# Substitutions in a nanobody designed against a LysR family transcriptional regulator

The target is a LysR family transcriptional regulator from Pseudomonadota, possibly a single domain of the protein.

Target sequence: MLDLRRLRYFVALADELHFGRAAQRLHVAQPPLTRQIGLLEAELEFPLFQRTSRTVQLTTAGRRFLPFARAIVDDCVRAEDYARKLARGTAGS

Starting nanobody, numbered sequentially rather than by an antibody scheme: QVQLQESGGGLVQPGGSLRLSCAASGSIARASKMGWYRQPPGKQREWVATIWSGGYIQYADSVKGRFAISRDNAKNTVYLQMNDLKPEDTAVYYCNAMKYNLESWGQGTQVTVSS

Modelled complex:
């Protein structure tokens, strides 16, 4: 089953196209970010990013996978927000 | 613990060739993603090449056309054929393998290119 942390890391890197900025946005160090992206690629059995000395770019497969990853991450955020409203309604009494 | 064993390093003249091997065993056997990194003297470790179990391959720009990565899935072994070696290829070469929830590194093999 896909790991939500790895999907969040993938979406952040895809948005920033820069490991340093993505790591900063996620509040993690760069080595853990790099490792989790690599493990996601190993699970999917294809690269998500092209490796060059100058830029970070999505592969064709990465571009095609991104909408699914983004939808899952967005739905998780919406679910968490809704759960907080339920808890506040209960706790606010 | 030795789950990745590199071999094939050595001293070679510029323009020469070497073939590195890395055998995976134990929990990292049948890794879907295997590759090579190198650490030149006094520099940070840098990526060289990656191969997936399905045959997808990527190379660093500095080695394209000179190096060829391949794998034998039955032997759980990845190879790096290094041709037209240059002094800047001098480094410790490390094997890396990844599965869903596992990553492993080899101990490294020295490649020295000098006249």
């Amino acid at each position: 089953m896909l790991d939500l942390r790895r999907l969040r890391y993938f979406v952040a890197l895809a948005d920033e196209l820069h490991f340093g900025r993505a790591a900063q946005r996620l509040h993690v160090a760069q080595p853990p970010l790099t490792r989790q992206i690599g493990l996601l690629e190993a699970e999917l059995e294809f690269p998500l990013f092209q490796r060059t000395s100058r830029t970070v770019q999505l592969t064709t497969a990465g571009r095609r996978f991104l909408p699914f990853a983004r939808a899952i991450v967005d739905d998780c955020v919406r679910a968490e927000d809704y759960a907080r409203k339920l808890a506040r309604g209960t706790a606010g009494s | 613990q030795v789950q990745l064993q590199e071999s094939g390093g050595g001293l070679v003249q510029p323009g020469g060739s070497l073939r590195l091997s890395c055998a995976a065993s134990g929990s990292i056997a049948r890794a879907s993603k295997m590759g090579w990194y190198r650490q030149p003297p006094g520099k940070q470790r840098e990526w060289v090449a990656t191969i997936w179990s399905g045959g997808y391959i990527q190379y660093a720009d500095s080695v394209k056309g000179r190096f060829a990565i391949s794998r034998d899935n039955a032997k759980n072994t990845v190879y790096l054929q290094m041709n037209d070696l240059k002094p800047e290829d001098t480094a410790v070469y490390y094997c890396n393998a990844m599965k869903y929830n596992l990553e492993s590194w080899g101990q490294g093999t020295q490649v020295t290119v000098s006249s």

All structures and outcomes below come from computed predictions of the interface, and no affinity has been measured.

Step 1. Y56A/E103Y ranks lower than the starting nanobody, which remains the working design. In the starting model, Tyr56 of CDR2 rests against target Pro47, and Glu103 of CDR3 forms a salt bridge with Arg35 on a target helix. Alanine removes the ring at the first site, and tyrosine removes the negative charge at the second. The variant cannot be placed on the target with confidence, so its new contacts are unknown. Losing the charge pair is a plausible cost, but the two substitutions cannot be judged separately.

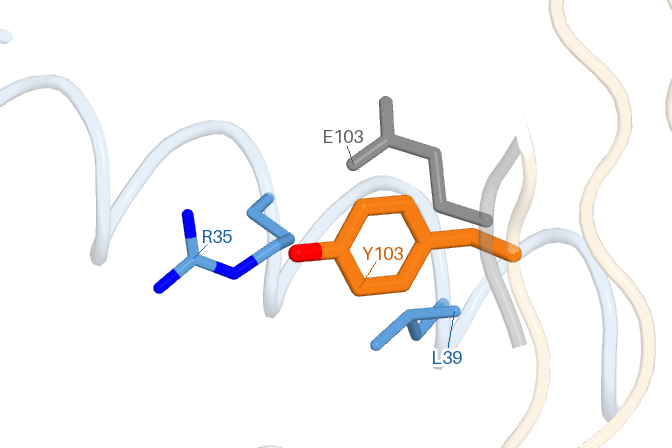
E103Y beside target Arg35 and Leu39, with the old side chain in gray, the new one in orange and the target's residues in blue. Throughout, dashed lines are the polar contacts of just the one model drawn; the text follows the consensus of the predictions, so the two can differ.

Step 2. Y100F comes out behind in the prediction and is set aside. Tyr100 of CDR3 lies against target Glu43 and hydrogen-bonds through its backbone to target Arg6. Phenylalanine lacks only the hydroxyl group, yet no reliable binding mode emerges. A wholly nonpolar ring may be a poor neighbour for these charged residues, although the known contacts do not explain the result, since the hydrogen bond does not use the hydroxyl.

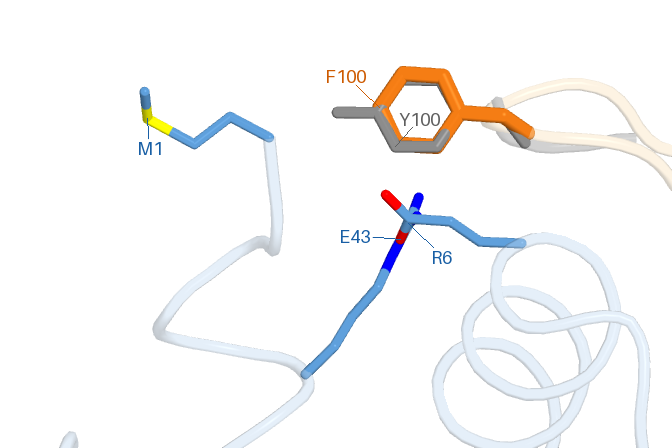
Y100F with target Met1, Arg6 and Glu43.

Step 3. Y56M ranks about level with the working design and is not adopted. Methionine takes over the tyrosine's contact with target Pro47, which suggests that a flexible nonpolar chain can cover the proline as adequately as an aromatic ring. Elsewhere, framework Asp61 gains a hydrogen bond to target Ser53, while the backbone of binder Tyr100 loses its bond to target Arg6.

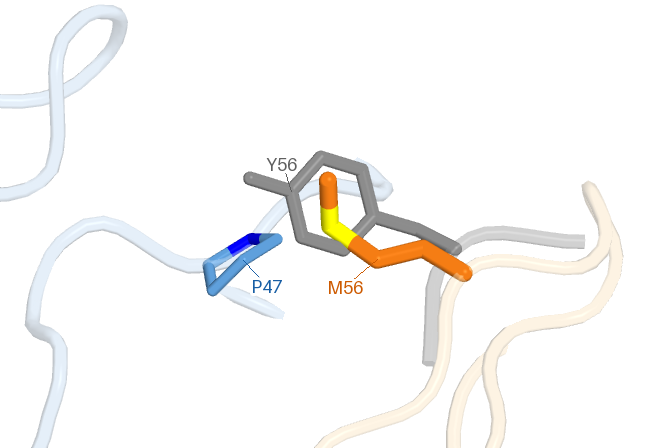
Y56M next to target Pro47.

Step 4. With S32F/K33L, the nanobody ranks lower, and neither substitution is kept. Both residues belong to CDR1. Ser32 hydrogen-bonds to the backbone of target Ala42 and touches target Glu45, while Lys33 contacts the same alanine and forms a salt bridge with target Glu41. The variant's position on the target is uncertain. Leucine would remove the like-charge approach of Lys33 to target Arg51, but also the salt bridge, and phenylalanine may be too bulky so close to the target backbone. Either could account for the decline.

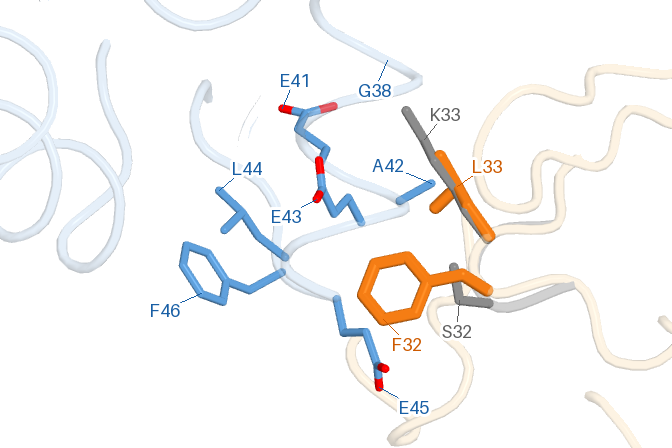
S32F/K33L laid onto the earlier design's pose, near target Glu41, Ala42 and Glu45.

Step 5. S53N/Y100W also comes out behind, leaving the working design as it was. Binder Ser53, in CDR2, only grazes target Glu45, whereas Tyr100 sits by target Glu43 and Arg6. Both replacements are larger, and the model finds no dependable arrangement for the complex. Tryptophan may fit this charged patch poorly, as phenylalanine seemed to, but the asparagine could equally be responsible.

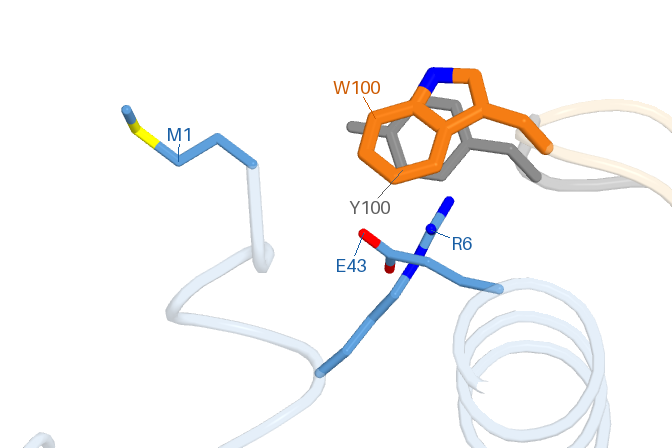
Y100W with target Met1, Arg6 and Glu43.

Step 6. W52I/M98V ranks lower and is discarded. Trp52 of CDR2 spreads across target Glu41 and the adjoining loop residues Glu45, Phe46 and Pro47. Met98 of CDR3 reaches Gly38 and Leu39 on the target helix. Isoleucine and valine are still hydrophobic, but they are shorter and branch close to the backbone, so they may fail to span the same distances. With no trustworthy model of the bound variant, the cost cannot be assigned to either site.

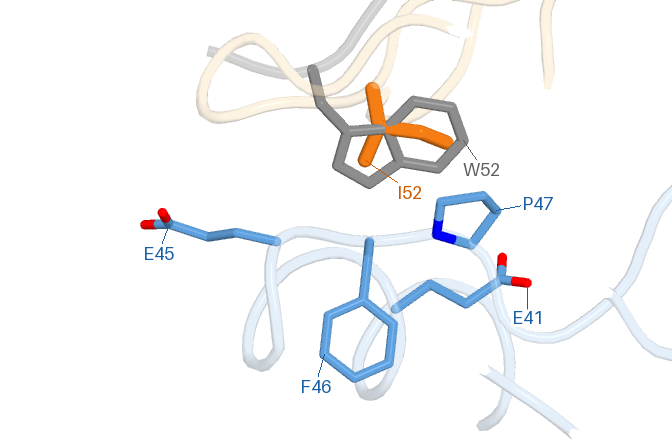
W52I facing target Glu41, Glu45, Phe46 and Pro47.

Step 7. The prediction puts S32A/Y56S behind the working design, which is retained. Alanine lacks the hydroxyl with which Ser32 can bond to the backbone of target Ala42, and serine offers target Pro47 far less surface than Tyr56 does. The complex is no longer confidently predicted. Trimming both CDR1 and CDR2 without adding anything in return may be more than this interface tolerates, even if each loss alone were affordable.

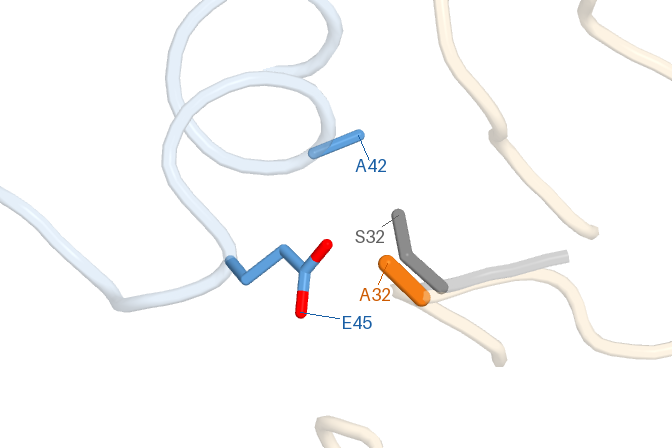
S32A beside target Ala42 and Glu45.

Step 8. W52M/K99Y ranks lower and is not carried forward. Methionine replaces the flat, rigid ring of Trp52 with a flexible chain at the surface running from target Glu41 to Pro47. Tyrosine replaces Lys99 of CDR3, which makes only marginal contact with target Leu39 and Ala42. The variant's placement is again unresolved. Since position 52 contributes much more contact, loss of its ring is the more natural suspect, though the tyrosine is not tested alone.

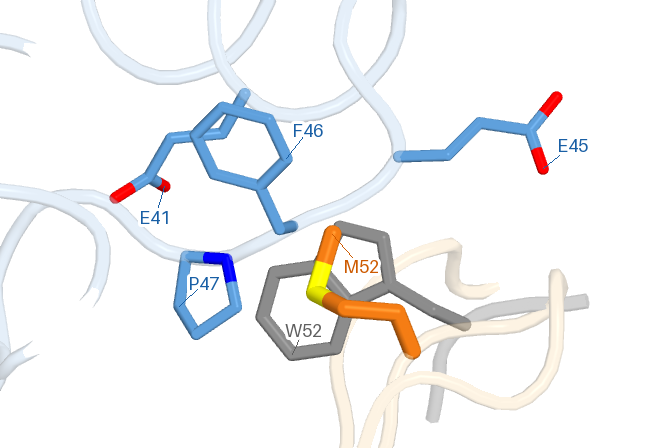
W52M with target Glu41, Glu45, Phe46 and Pro47.

Step 9. W52F comes out far ahead in the prediction and becomes the working design. Phenylalanine meets the same target residues as tryptophan, namely Glu41, Glu45, Phe46 and Pro47, and the gain comes despite the loss of a hydrogen bond between Asn101 of CDR3 and target Arg6. The contacts alone therefore do not explain it. One inference is that the smaller ring seats more comfortably between the target's helix and loop while still offering a flat hydrophobic face.

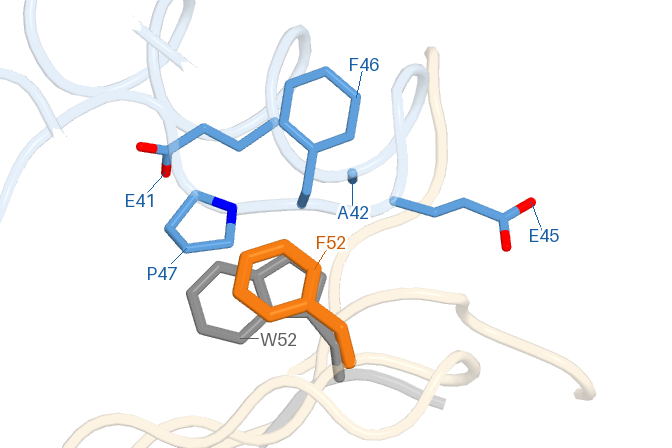
W52F among target Glu41, Ala42, Glu45, Phe46 and Pro47.

Step 10. F52G ranks far lower, so Phe52 stays. Glycine has no side chain to lay against target Glu41, Glu45, Phe46 and Pro47, and no convincing bound arrangement is found. Because this substitution is made alone, it shows how heavily the predicted interface depends on position 52. The advantage of phenylalanine over tryptophan is evidently more than a matter of removing bulk, as the site also seems to need filling.

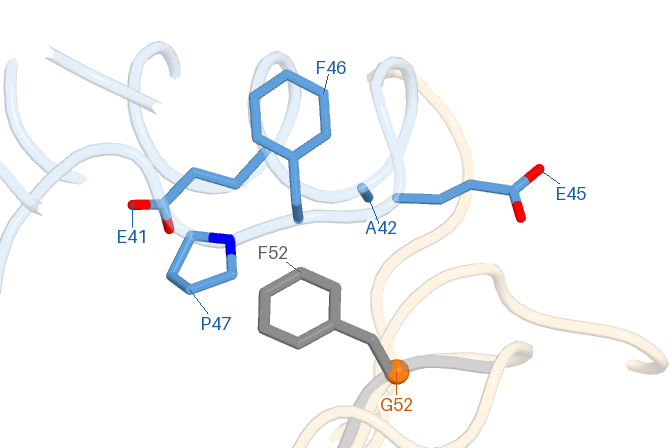
F52G laid onto the earlier design's pose, with target Glu41, Ala42, Glu45, Phe46 and Pro47.

Step 11. Y56T/N101Y comes out behind and is dropped. In the working design, Tyr56 lies against both Phe46 and Pro47 of the target, but threonine reaches only the proline. Asn101 now just brushes target Arg6 and Leu39, and tyrosine keeps only a faint contact with the arginine. The variant thus gives up some packing in CDR2 while its new CDR3 ring finds little to do. How the cost divides between them is unknown.

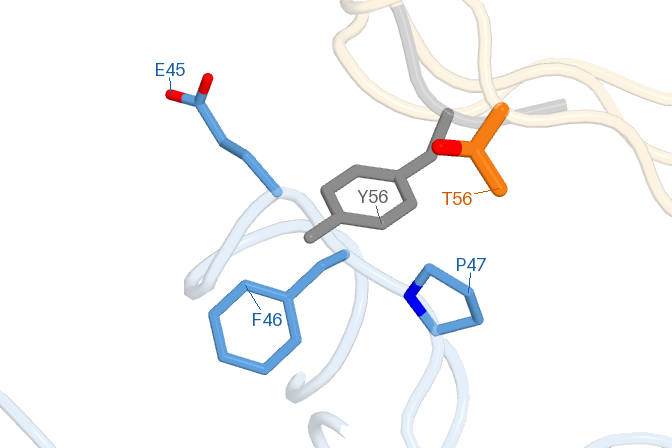
Y56T near target Glu45, Phe46 and Pro47.

Step 12. G54K/Y100G ranks higher, and both substitutions enter the working design. Gly54 of CDR2 has no consistent contact with the target, whereas lysine lies along target Glu45 and forms a salt bridge with it. Glycine at 100 gives up the tyrosine's contact with target Glu43 and its backbone bond to target Arg6, remaining only lightly in touch with Arg6 and Leu39. Meanwhile, binder Asn101 recovers its hydrogen bond to that arginine. The new charge pair is an appealing explanation, but a more flexible CDR3 may also help, and neither substitution is isolated.

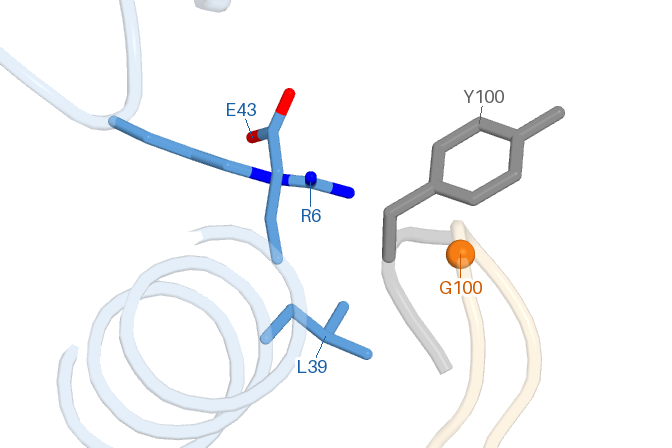
Y100G with target Arg6, Leu39 and Glu43.

Step 13. N101D leaves the ranking essentially unchanged, and the working design keeps Asn101. Aspartate has nearly the same shape as asparagine and turns the hydrogen bond with target Arg6 into a salt bridge. The charges are complementary, but a charged group also costs more to take out of water, which may be why the exchange brings no clear predicted benefit.

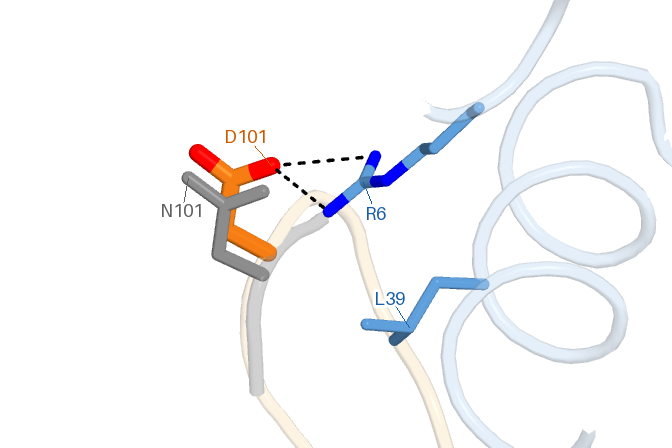
N101D beside target Arg6 and Leu39.

Step 14. F52I/Y56L ranks lower and is not retained. Isoleucine still meets target Glu45, Phe46 and Pro47 but no longer reaches Glu41, while leucine preserves the contacts of Tyr56 with Phe46 and Pro47. Binder Lys54 loses both its packing and its salt bridge with target Glu45, and binder Asp61 loses a hydrogen bond to the backbone of target Ser53. New hydrogen bonds, from the binder's own Ser53 to target Glu45 and from the Gly100 backbone to target Arg6, apparently do not compensate. The pattern suggests that the ring at 52 also helps to position the surrounding interface, although Y56L may share in the effect.

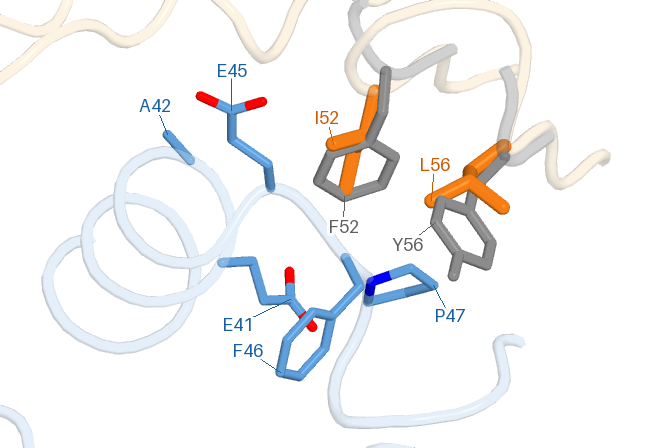
F52I/Y56L with target Glu41, Ala42, Glu45, Phe46 and Pro47.

Step 15. F52L/Y56L comes out far behind the working design and is likewise set aside. Leu52 touches only Glu45 and Phe46 of the target, and Leu56 only Phe46, so neither covers Pro47. The Lys54 salt bridge and the Asp61 bond to the target backbone are again lost, and binder Ser53 again bonds to target Glu45. This variant differs from the previous one only at position 52, so leucine appears to suit that site less well than isoleucine, perhaps because it leaves the proline uncovered.

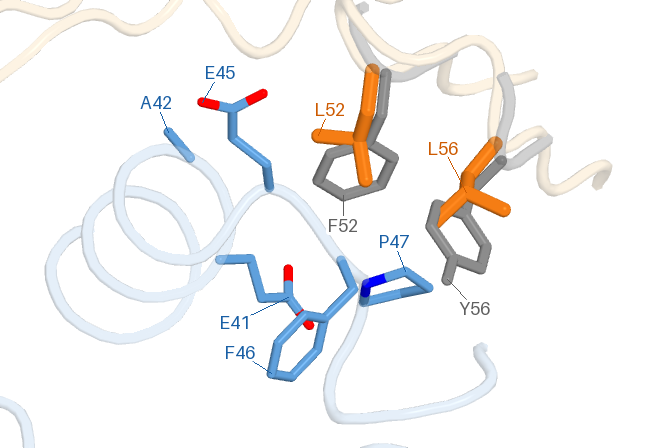
F52L/Y56L with target Glu41, Ala42, Glu45, Phe46 and Pro47.

Step 16. Y56S/G100A ranks about the same as the working design, which is left unchanged. Serine keeps a contact with target Pro47 but loses the one with Phe46. Alanine restores the backbone hydrogen bond to target Arg6 and the contact with Glu43 that tyrosine once made, so neither requires a large side chain. A loss at one site may offset a gain at the other, or both may matter little. In this background, at least, the ring at 56 is dispensable.

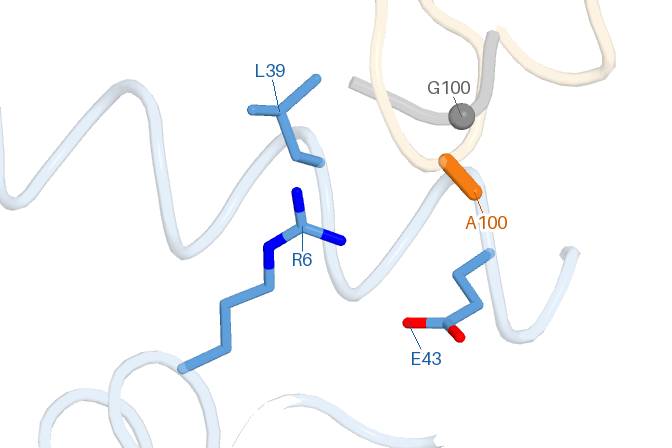
G100A near target Arg6, Leu39 and Glu43.

Step 17. F52W/N101D ranks far lower and is not adopted. Tryptophan contacts target Glu41, Glu45, Phe46 and Pro47 just as phenylalanine does, and Asp101 forms its salt bridge with target Arg6. Since N101D alone is neutral in step 13, the decline points to tryptophan, mirroring step 9. Touching the same residues is evidently no guarantee of fitting them equally well.

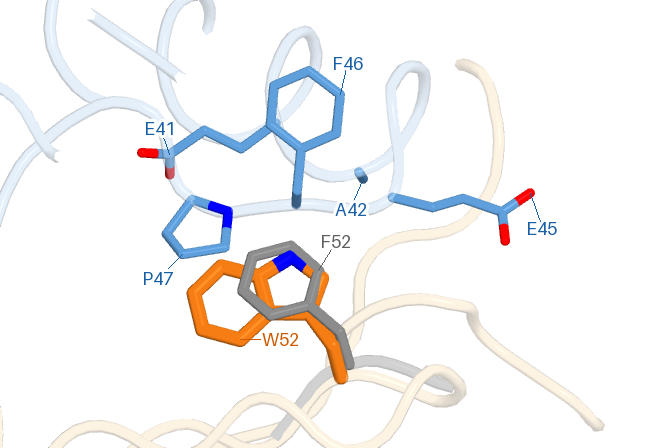
F52W among target Glu41, Ala42, Glu45, Phe46 and Pro47.

Step 18. S32P/N101D comes out ahead in the prediction, and both substitutions are carried forward. Proline gives up the serine's hydrogen bond to the backbone of target Ala42 and instead nestles against that alanine, while keeping the contact with target Glu45. Asp101 again pairs with target Arg6. The variant differs from the neutral one in step 13 only by the proline, which therefore appears to supply the gain, at least alongside Asp101. Its compact ring may fill the space better than alanine without the bulk of phenylalanine, and may also stiffen CDR1.

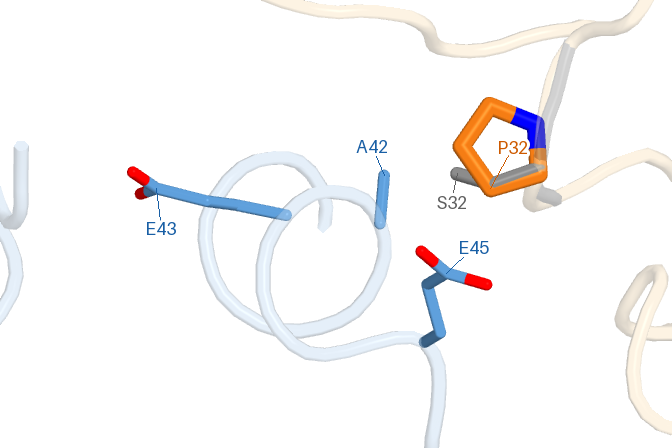
S32P beside target Ala42, Glu43 and Glu45.

The best design overall carries S32P/W52F/G54K/Y100G/N101D. It ranks far higher than the starting nanobody, and its interface is predicted with confidence.

Final sequence: QVQLQESGGGLVQPGGSLRLSCAASGSIARAPKMGWYRQPPGKQREWVATIFSKGYIQYADSVKGRFAISRDNAKNTVYLQMNDLKPEDTAVYYCNAMKGDLESWGQGTQVTVSS

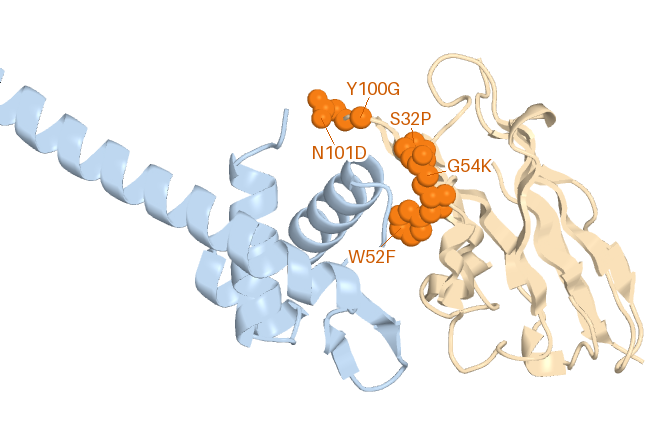
The whole final complex, with the target in pale blue, the binder in pale orange and the side chains that differ from the start as orange spheres.

Against this target, the predictions most clearly favor phenylalanine at binder position 52, covering target Glu41, Glu45, Phe46 and Pro47. Tryptophan and glycine rank far lower there, and every variant with an aliphatic replacement falls behind, though each carries a second substitution. Nearby, the predictions favor a compact proline at 32 against target Ala42 and Glu45. Position 56 is more permissive: tyrosine is retained, but methionine, and serine in one combination, also keep contact with target Pro47 at no evident cost.

Around this core, the favored design matches the target's charges, pairing Lys33 with target Glu41, Lys54 with Glu45, Glu103 with Arg35 and Asp101 with Arg6. Asparagine serves about as well at 101, and the other pairs are not tested individually. Met98 supplies a long nonpolar chain against target Arg35, Gly38 and Leu39. Along the target's strand, Gln58 bonds to the backbone of target Phe49, Trp47 lies against target Arg51, and Asp61 bonds to target Ser53, although none of these binder positions is varied. Position 100 can be as small as glycine or alanine. The predictions argue against phenylalanine there and, less firmly, against tryptophan at 100, a bulky hydrophobic pair at 32 and 33, a shorter branched residue at 98, or removal of the charge at 103.